This site presents two kinds of chemistry to an antibody. One side is a loop rich in charged and polar side chains, which are costly to bury without partners, and the other is a surface of tyrosines and amides that offers both ring contacts and hydrogen bonds. The target is a DUF4176 domain-containing protein from Erysipelotrichales. All structures and binding effects described here are computed, not measured.

Target sequence: MLKEGTMVYFLMNGYVMSGQIMNVEGNEKEYTFSIEGYSGCEGPHVIYSNQIHYTVFLSQQEAEKYKDNPQMYLAAYC

Starting antibody Fv: VH: DVQLQESGPSLVKPSQTLSLTCSVTGDSIDNYLWSWIRKFPGNRLEYMGYVKSSGSATYNPSLKSRISITRDTSKNQYYLDLNSVTTEDTATYYCANRFGVYWGQGTLVTVSA VL: DIVLTQSPATLSVTPGNSVSLSCRASQSVYVQLHWYQQKSHESPRLLIKYVLFLESGIPSRFSGSGSGTDFTLSINSVETEDFGMYFCQQQYNHLFTFGGGTKLEIK

Folding the sequences together gives this model.
């Protein structure tokens, strides 16, 4: 389970973006969180932990692998 | 290896409460979010709801006040209670983790007078 | 509720031929869509996560495509073990929903 404040990386508009995770809720292996500064929602947003390594990444390098794959862009539940 | 097994009655009378148990082995239930899904005759699947380690649950609005999903960490089990059943609740009931990686074998529950 | 509409309801195919199964969502689920297989008397089995990614142990003849509202499961050169039900599932909002299913059967 990721700790609050952990930096994560995601794709938006052809760029690798980053932000700290917050509002972590759930269980050790299945949880939800939000990303500080995520601009894809006007209000609160939810990201599922099983999105990690698919639409949310733990390093810049991991995210860069998918920069040319627009289907891999992060879309959180608004 | 996480394994799930449903248990409970296969026949329930209308207006009674359908009660099922999911027994989990291979990991602690405190590590996952736990759900119930049912498959109706005709193959339609319905996500019934899930429960967190806190005991807080989220339910399908169609089941609203009839459903309760609870857990017991000491037994490594979680439970379904569905109140006031009708013949339309006849289905195969599955337990699964929220993200649908692990599933029980399913148990057919028939609601009949 | 996000409604997933699968077509066709039944698909008859001769083994060795290729098929495509459609799933359409009532609103965008982006890439938050998964595919399950269910054979007779078995529980559902996760095949594909996030449109594209095969689960461990799933043969490479299975593939997925799409985004937003239109998604496709493809099976290249269907084998006899592939017959059964196929369901799409969205995991975008809090209430996960399933499509109505496609039955893949031998011609």
């Amino acid at each position: 389970m990721l700790k609050e404040g952990t930096m994560v990386y995601f794709l938006m508009n052809g760029y690798v973006m980053s932000g700290q995770i917050m509002n972590v809720e759930g269980n050790e292996k299945e949880y939800t969180f939000s990303i500080e500064g995520y601009s894809g929602c006007e209000g609160p947003h939810v990201i599922y932990s099983n999105q990690i390594h698919y639409t949310v990444f733990l390093s810049q390098q991991e995210a860069e692998k998918y920069k040319d794959n627009p289907q891999m862009y992060l879309a959180a539940y608004c | 290896d996480v394994q799930l097994q449903e248990s409970g009655p296969s026949l329930v009378k209308p207006s009674q409460t359908l009660s099922l148990t999911c027994s989990v082995t291979g990991d602690s239930i405190d590590n996952y979010l736990w759900s119930w899904i049912r498959k109706f005759p005709g193959n339609r699947l319905e996500y019934m709801g899930y429960v967190k380690s806190s005991g807080s649950a989220t339910y399908n609005p169609s089941l609203k006040s009839r459903i309760s999903i609870t857990r017991d960490t000491s037994k490594n089990q979680y439970y379904l209670d569905l109140n006031s059943v009708t013949t339309e609740d006849t289905a195969t009931y599955y337990c699964a983790n929220r993200f649908g990686v692990y599933w029980g074998q399913g148990t057919l529950v028939t609601v009949s007078a | 509720d996000i409604v997933l509409t699968q077509s066709p309801a039944t698909l008859s195919v001769t083994p060795g031929n290729s098929v495509s199964l459609s799933c359409r969502a009532s609103q965008s689920v982006y890439v938050q869509l998964h595919w399950y297989q269910q054979k007779s008397h078995e529980s559902p089995r996760l095949l594909i996560k996030y449109v594209l990614f095969l689960e461990s142990g799933i043969p490479s003849r299975f593939s997925g495509s799409g985004s937003g509202t239109d998604f496709t499961l493809s099976i290249n050169s269907v084998e006899t073990e592939d017959f059964g039900m196929y369901f799409c599932q969205q995991q975008y909002n809090h209430l996960f929903t399933f499509g109505g299913g496609t039955k893949l059967e031998i011609k």

Antibody residues carry H: (heavy) or L: (light) and are numbered sequentially along each chain; target residues have no prefix. In the starting model, the heavy chain holds the E25–E30 loop, with a salt bridge from H:D27 to K29. The light chain covers N50, Q51, Y54 and Y77, and both chains reach Y48. Each candidate is built on the running best, initially the starting design, and compared with it.

## Candidate 1

H:F99Q + L:H94S is expected to hurt badly. H:F99 in CDR-H3 lies against E30, Y48 and N50, while L:H94 in CDR-L3 touches Y77. The variant cannot be placed reliably, perhaps because both rings give way to smaller polar groups at once.

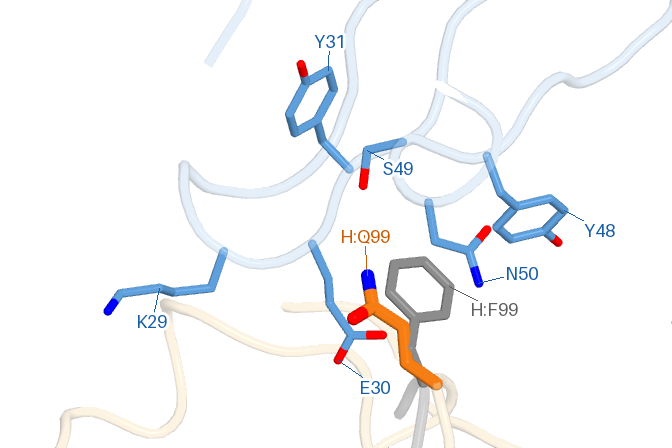
H:F99Q near E30, Y48 and N50, with the old side chain gray, the new one orange and target residues blue. Here and below, any dashes link polar atoms that lie close in one sampled model; some don't hold up in repeat predictions, and the text doesn't count them.

## Candidate 2

With H:S54R + L:H94Y, predicted affinity increases. Position H:54 in CDR-H2 has no steady contact as serine or arginine. L:Y94 trades the histidine's contact with Y77 for a backbone hydrogen bond to Y48. Since that bond does not use the new ring, the contacts explain little of the gain. This becomes the running best.

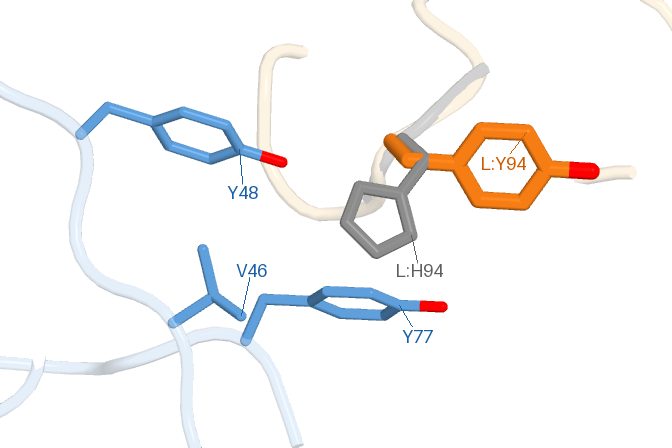
L:H94Y with V46, Y48 and Y77.

## Candidate 3

H:K52F + H:F99Q is predicted to be strongly deleterious. Phenylalanine cannot keep the salt bridge from H:K52 to E25, and the H:F99 ring is again removed. No dependable binding geometry emerges, and either loss could be responsible.

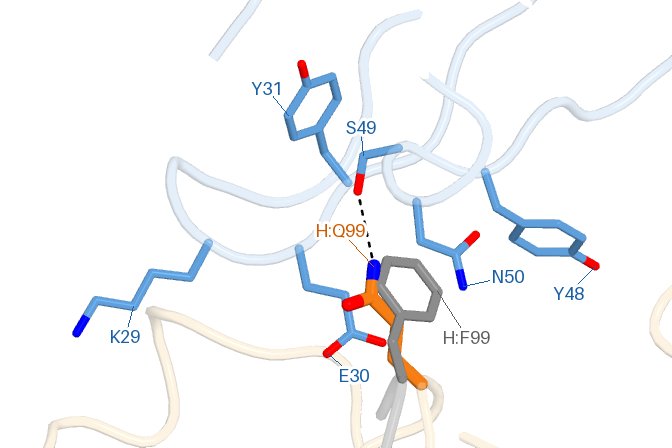
H:F99Q beside E30, Y48 and N50.

## Candidate 4

For H:D30Y + L:Y92V, the predicted effect is sharply negative. H:D30 only grazes N27 and E28, whereas L:Y92 rests against Y77 and hydrogen-bonds to Y48 through its backbone. Valine may be too short to cover Y77, but the modelled complex is too uncertain to tell.

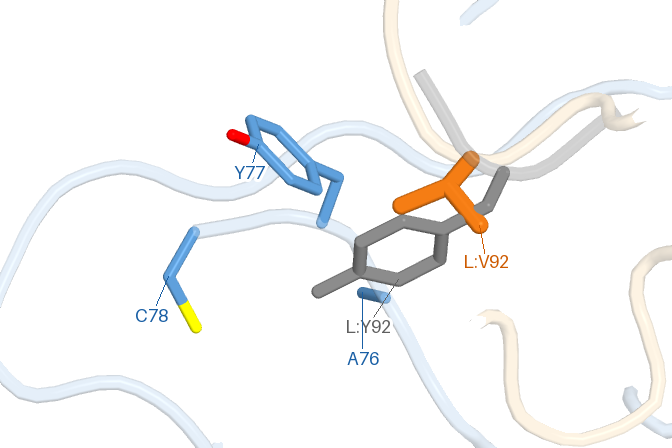
L:Y92V next to A76, Y77 and C78.

## Candidate 5

Predicted affinity decreases steeply with H:D30Y + H:F99M, and the binding mode becomes uncertain. Methionine keeps H:99 hydrophobic but lacks the flat face that meets Y48. The bulky tyrosine at H:30, shared with the previous candidate, could also be the cause.

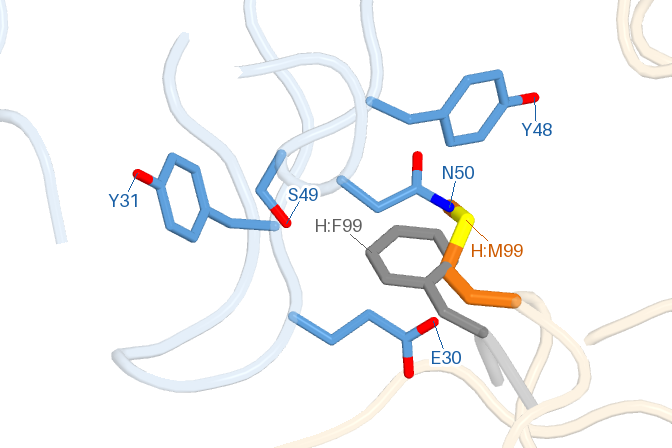
H:F99M among E30, Y48 and N50.

## Candidate 6

H:L33M + L:Q91K is expected to hurt severely. H:L33 in CDR-H1 fits against G26, N27 and E30, and L:Q91 touches Y48 and hydrogen-bonds to N50. Lysine may bring an unpaired charge into that neutral patch, though there is no trustworthy model to confirm it.

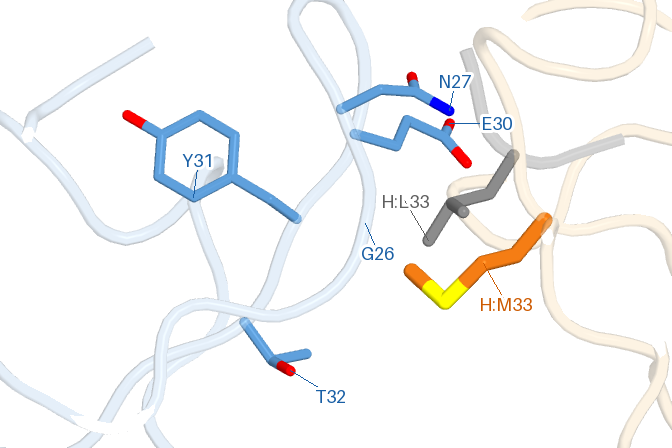
H:L33M facing G26, N27 and E30.

## Candidate 7

The predicted effect of L:Q32K + L:L52Y is strongly negative. L:Q32 hydrogen-bonds to Q51, but the lysine lies against Y77 instead. L:L52 contacts M72, whereas the tyrosine only brushes N69. The antibody shifts, gaining some contacts elsewhere but losing backbone hydrogen bonds from H:N31 to K29 and H:Y32 to N27. The running best is unchanged.

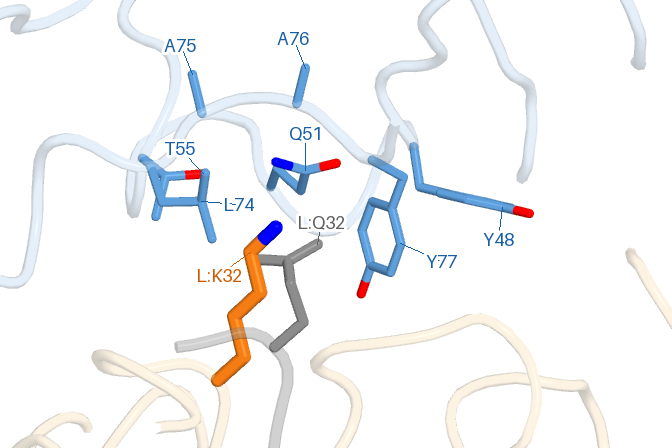
L:Q32K with Q51, A75 and Y77.

## Candidate 8

H:L33F + H:F99N is predicted to be beneficial. H:F33 keeps the backbone hydrogen bond to E30 and reaches Y31, T32 and Y48 in place of G26 and N27. The smaller H:N99 still touches E30 and N50 but leaves Y48.

The antibody repositions, so that H:Y50 hydrogen-bonds to Y48 and H:K52 to T32, while hydrogen bonds from H:N31 to K29 and from H:Y32 and H:S53 to N27 disappear. Plausibly the new ring takes over Y48 from the old one, which may be why H:F99 is dispensable here. Both mutations join the running best.

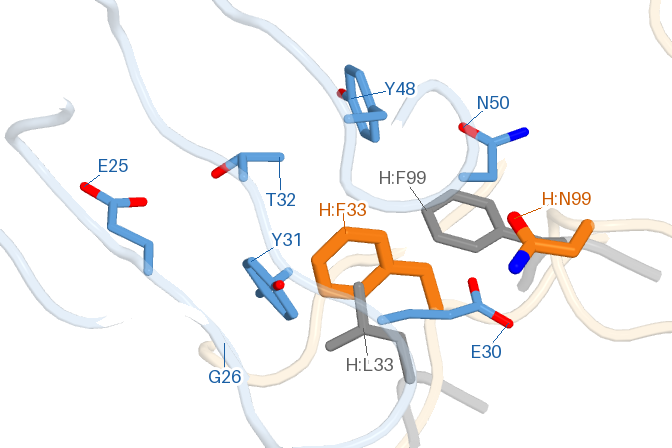
H:L33F + H:F99N around E30, Y31, T32, Y48 and N50.

## Candidate 9

With H:Y32E + H:F33D, predicted affinity falls sharply and no credible complex forms. H:Y32 hydrogen-bonds to K29 and lies along K29 and E30. Replacing it and H:F33 with acids removes both rings and probably sets up repulsion with E30.

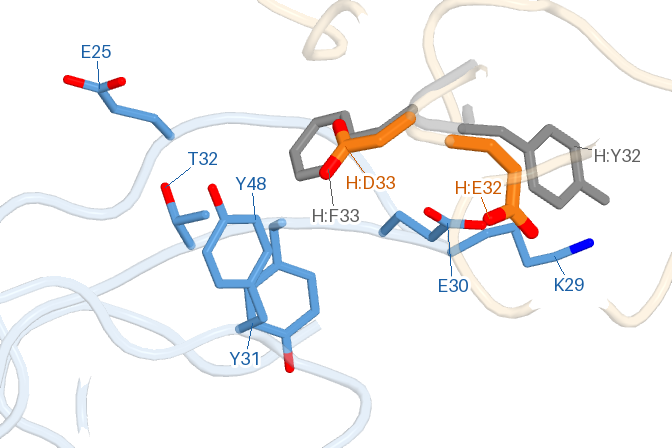
H:Y32E + H:F33D laid onto the earlier design's pose, near K29, E30 and Y48.

## Candidate 10

H:F33L + L:F53Y is predicted to be highly deleterious. Leucine returns to H:33, now without H:F99 to cover Y48, and a hydroxyl is added to the CDR-L2 ring that meets Y54. The placement is unreliable, so the two effects cannot be separated.

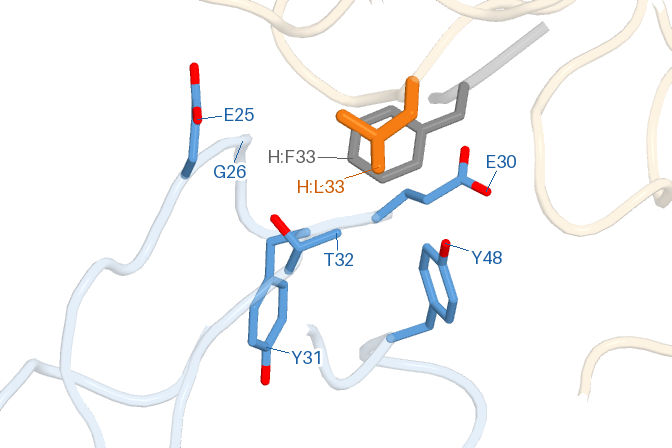
H:F33L beside E30, Y31, T32 and Y48.

## Candidate 11

L:K49L + L:Y94K is expected to hurt. The framework residue L:K49 lies against Y54, which leucine hardly reaches. L:K94 keeps the tyrosine's contact with Y77 and adds a hydrogen bond to the C78 backbone, but L:Y50 loses one to N50. The losses around Y54 and N50 may outweigh that gain.

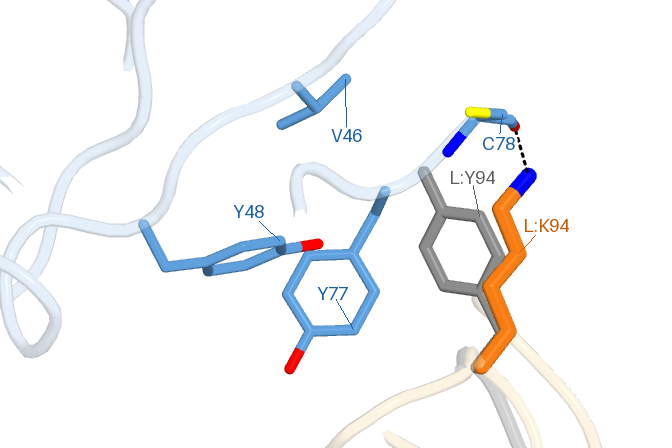
L:Y94K with Y48, Y77 and C78.

## Candidate 12

For H:D27Q + H:F33N, the predicted effect is heavily negative, with no well-defined complex. Neutral glutamine cannot form the salt bridge to K29, and asparagine is probably too small and polar to span Y31, T32 and Y48.

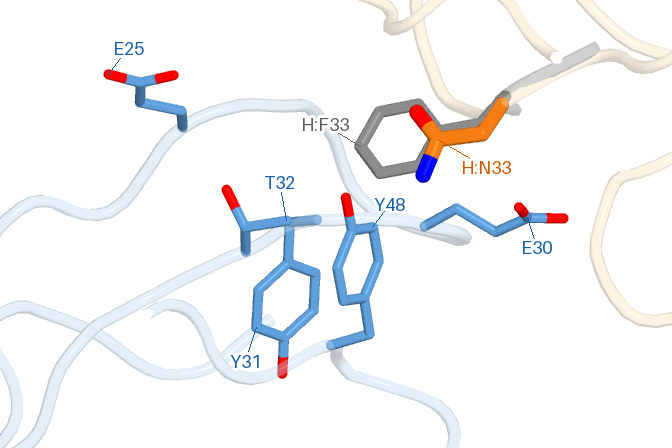
H:F33N laid onto the earlier design's pose, near E30, Y31, T32 and Y48.

## Candidate 13

Predicted affinity decreases with H:Y32F + L:V31I. Phenylalanine stays against K29 and E30 but lacks the hydroxyl that hydrogen-bonds to K29. L:I31 adds T55 to the valine's contacts with Q71 and M72, while neighbouring L:Y30 loses Y73. H:N99 gains hydrogen bonds to E30 and N50, apparently without making up the difference.

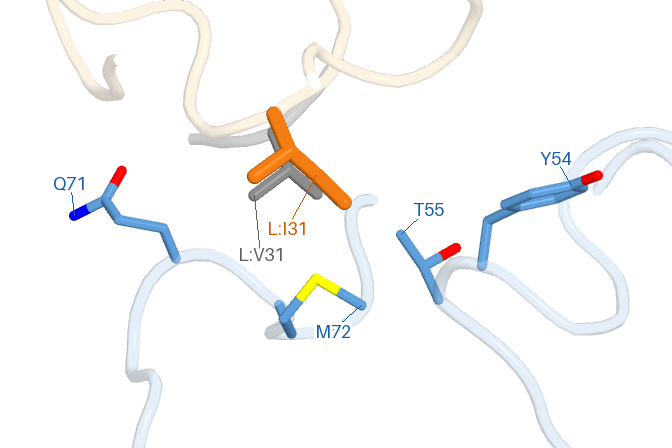
L:V31I facing T55, Q71 and M72.

## Candidate 14

H:F33L + L:Y94H is expected to hurt greatly. Leucine retains the backbone bond to E30 and touches Y48, but no longer lies against E30, Y31 or T32, and H:K52 loses its hydrogen bond to T32. L:H94 keeps Y77 and bonds to the C78 backbone, and H:N99 bonds to E30 and N50. The weaker hold around T32 is a plausible cause.

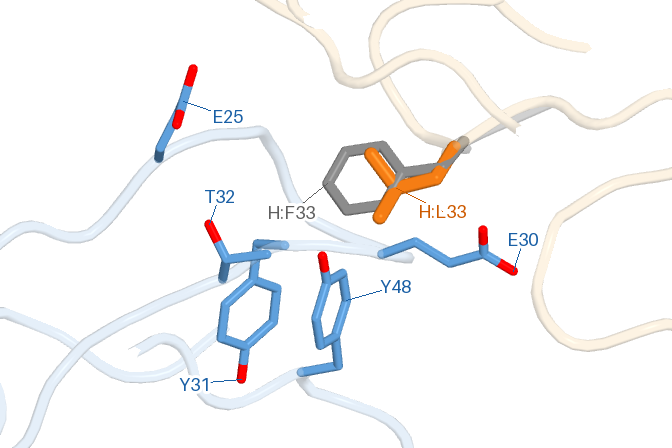
H:F33L with E30, Y31, T32 and Y48.

## Candidate 15

H:F33Y + L:V31I is predicted to be very deleterious, and the antibody finds no convincing position. L:I31 still allowed a defined complex in candidate 13, so suspicion falls on the added hydroxyl, which may not fit among Y31, T32 and Y48.

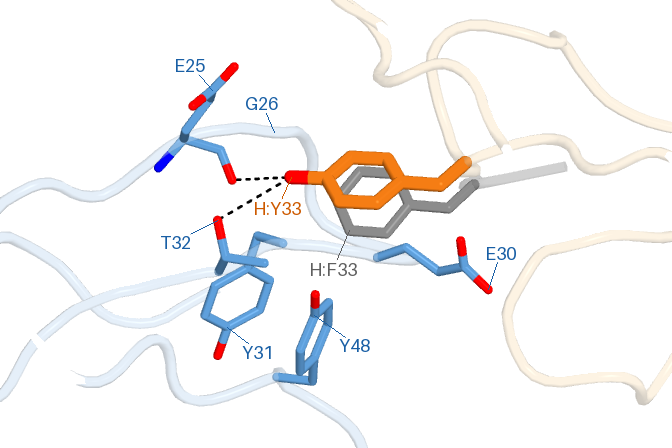
H:F33Y among E30, Y31, T32 and Y48.

## Candidate 16

The predicted effect of H:N31E + H:V101E is positive. H:E31 preserves the asparagine's contact with K29 and its backbone pairing with E30, and adds hydrogen bonds to the E28 and K29 backbone. H:N99 also gains a hydrogen bond to N50. H:V101 has no steady contact, and its replacement sits near the like-charged E30. H:E31 is thus the likelier source of the gain, although neither is tested alone. The pair is carried forward.

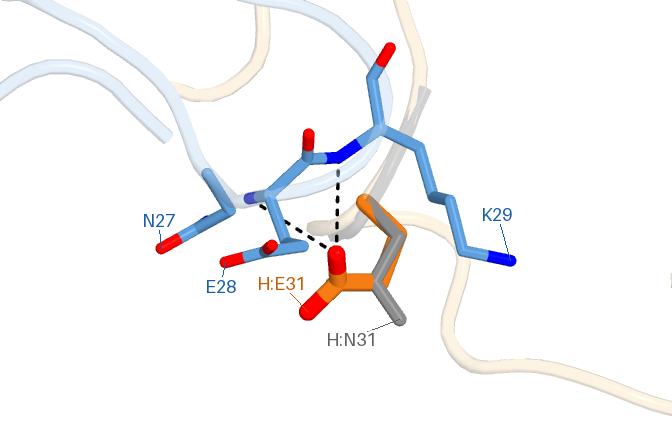
H:N31E alongside N27, E28 and K29.

## Candidate 17

With H:F33L + L:Y30F, predicted affinity decreases greatly. The ring at H:33 is removed again, and L:Y30, which lies against Q71 and Y73, loses its hydroxyl. The complex is poorly defined. H:F33L has now fared badly with three different partners, which suggests that it is the main cause.

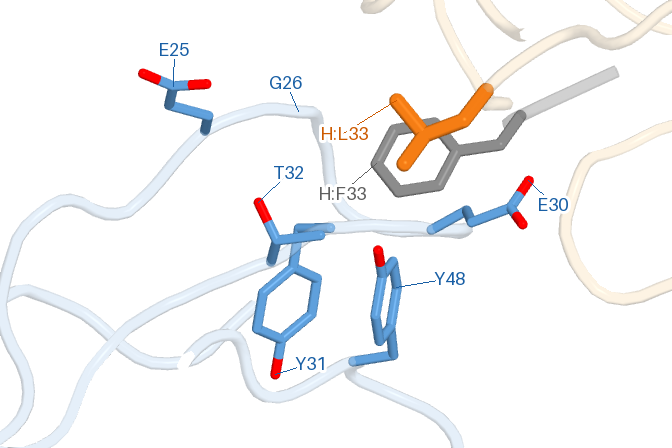
H:F33L near E30, Y31, T32 and Y48.

## The resulting design

Candidate 16 is the overall best, with a confidently modelled interface and predicted binding far better than the start. It carries H:N31E + H:L33F + H:S54R + H:F99N + H:V101E + L:H94Y.

Final sequence: VH: DVQLQESGPSLVKPSQTLSLTCSVTGDSIDEYFWSWIRKFPGNRLEYMGYVKSRGSATYNPSLKSRISITRDTSKNQYYLDLNSVTTEDTATYYCANRNGEYWGQGTLVTVSA VL: DIVLTQSPATLSVTPGNSVSLSCRASQSVYVQLHWYQQKSHESPRLLIKYVLFLESGIPSRFSGSGSGTDFTLSINSVETEDFGMYFCQQQYNYLFTFGGGTKLEIK

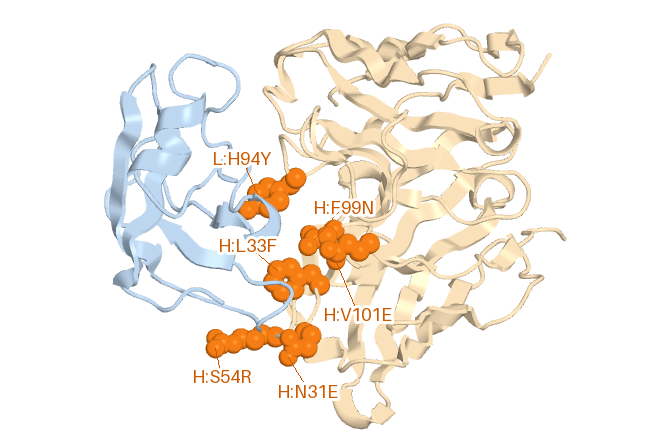
The whole final complex, with the target pale blue, the antibody pale orange and side chains that differ from the start as orange spheres.

## What the target wants

The predictions favor phenylalanine at H:33, spanning E30, Y31, T32 and Y48, together with a small amide at H:99 beside N50. Around the charged loop they favor specific partners: an acid at H:27 for K29, glutamate at H:31 for the exposed backbone, tyrosine at H:32 for K29, and lysine at H:52 for E25 and T32.

On the light chain, the favored design keeps aromatic side chains against the target's tyrosines: L:Y50 and L:F53 at Y54, L:Y94 and L:F96 at Y77, and L:Y30 at Y73.

The predictions disfavor smaller, polar or hydroxylated replacements for H:F33, removing H:F99 without another ring to cover Y48, and giving up the salt bridges. An added hydrogen bond does not guarantee a predicted gain. Because every candidate changes two positions, these single-residue preferences remain inferences, and the value of H:R54 and H:E101 is especially uncertain.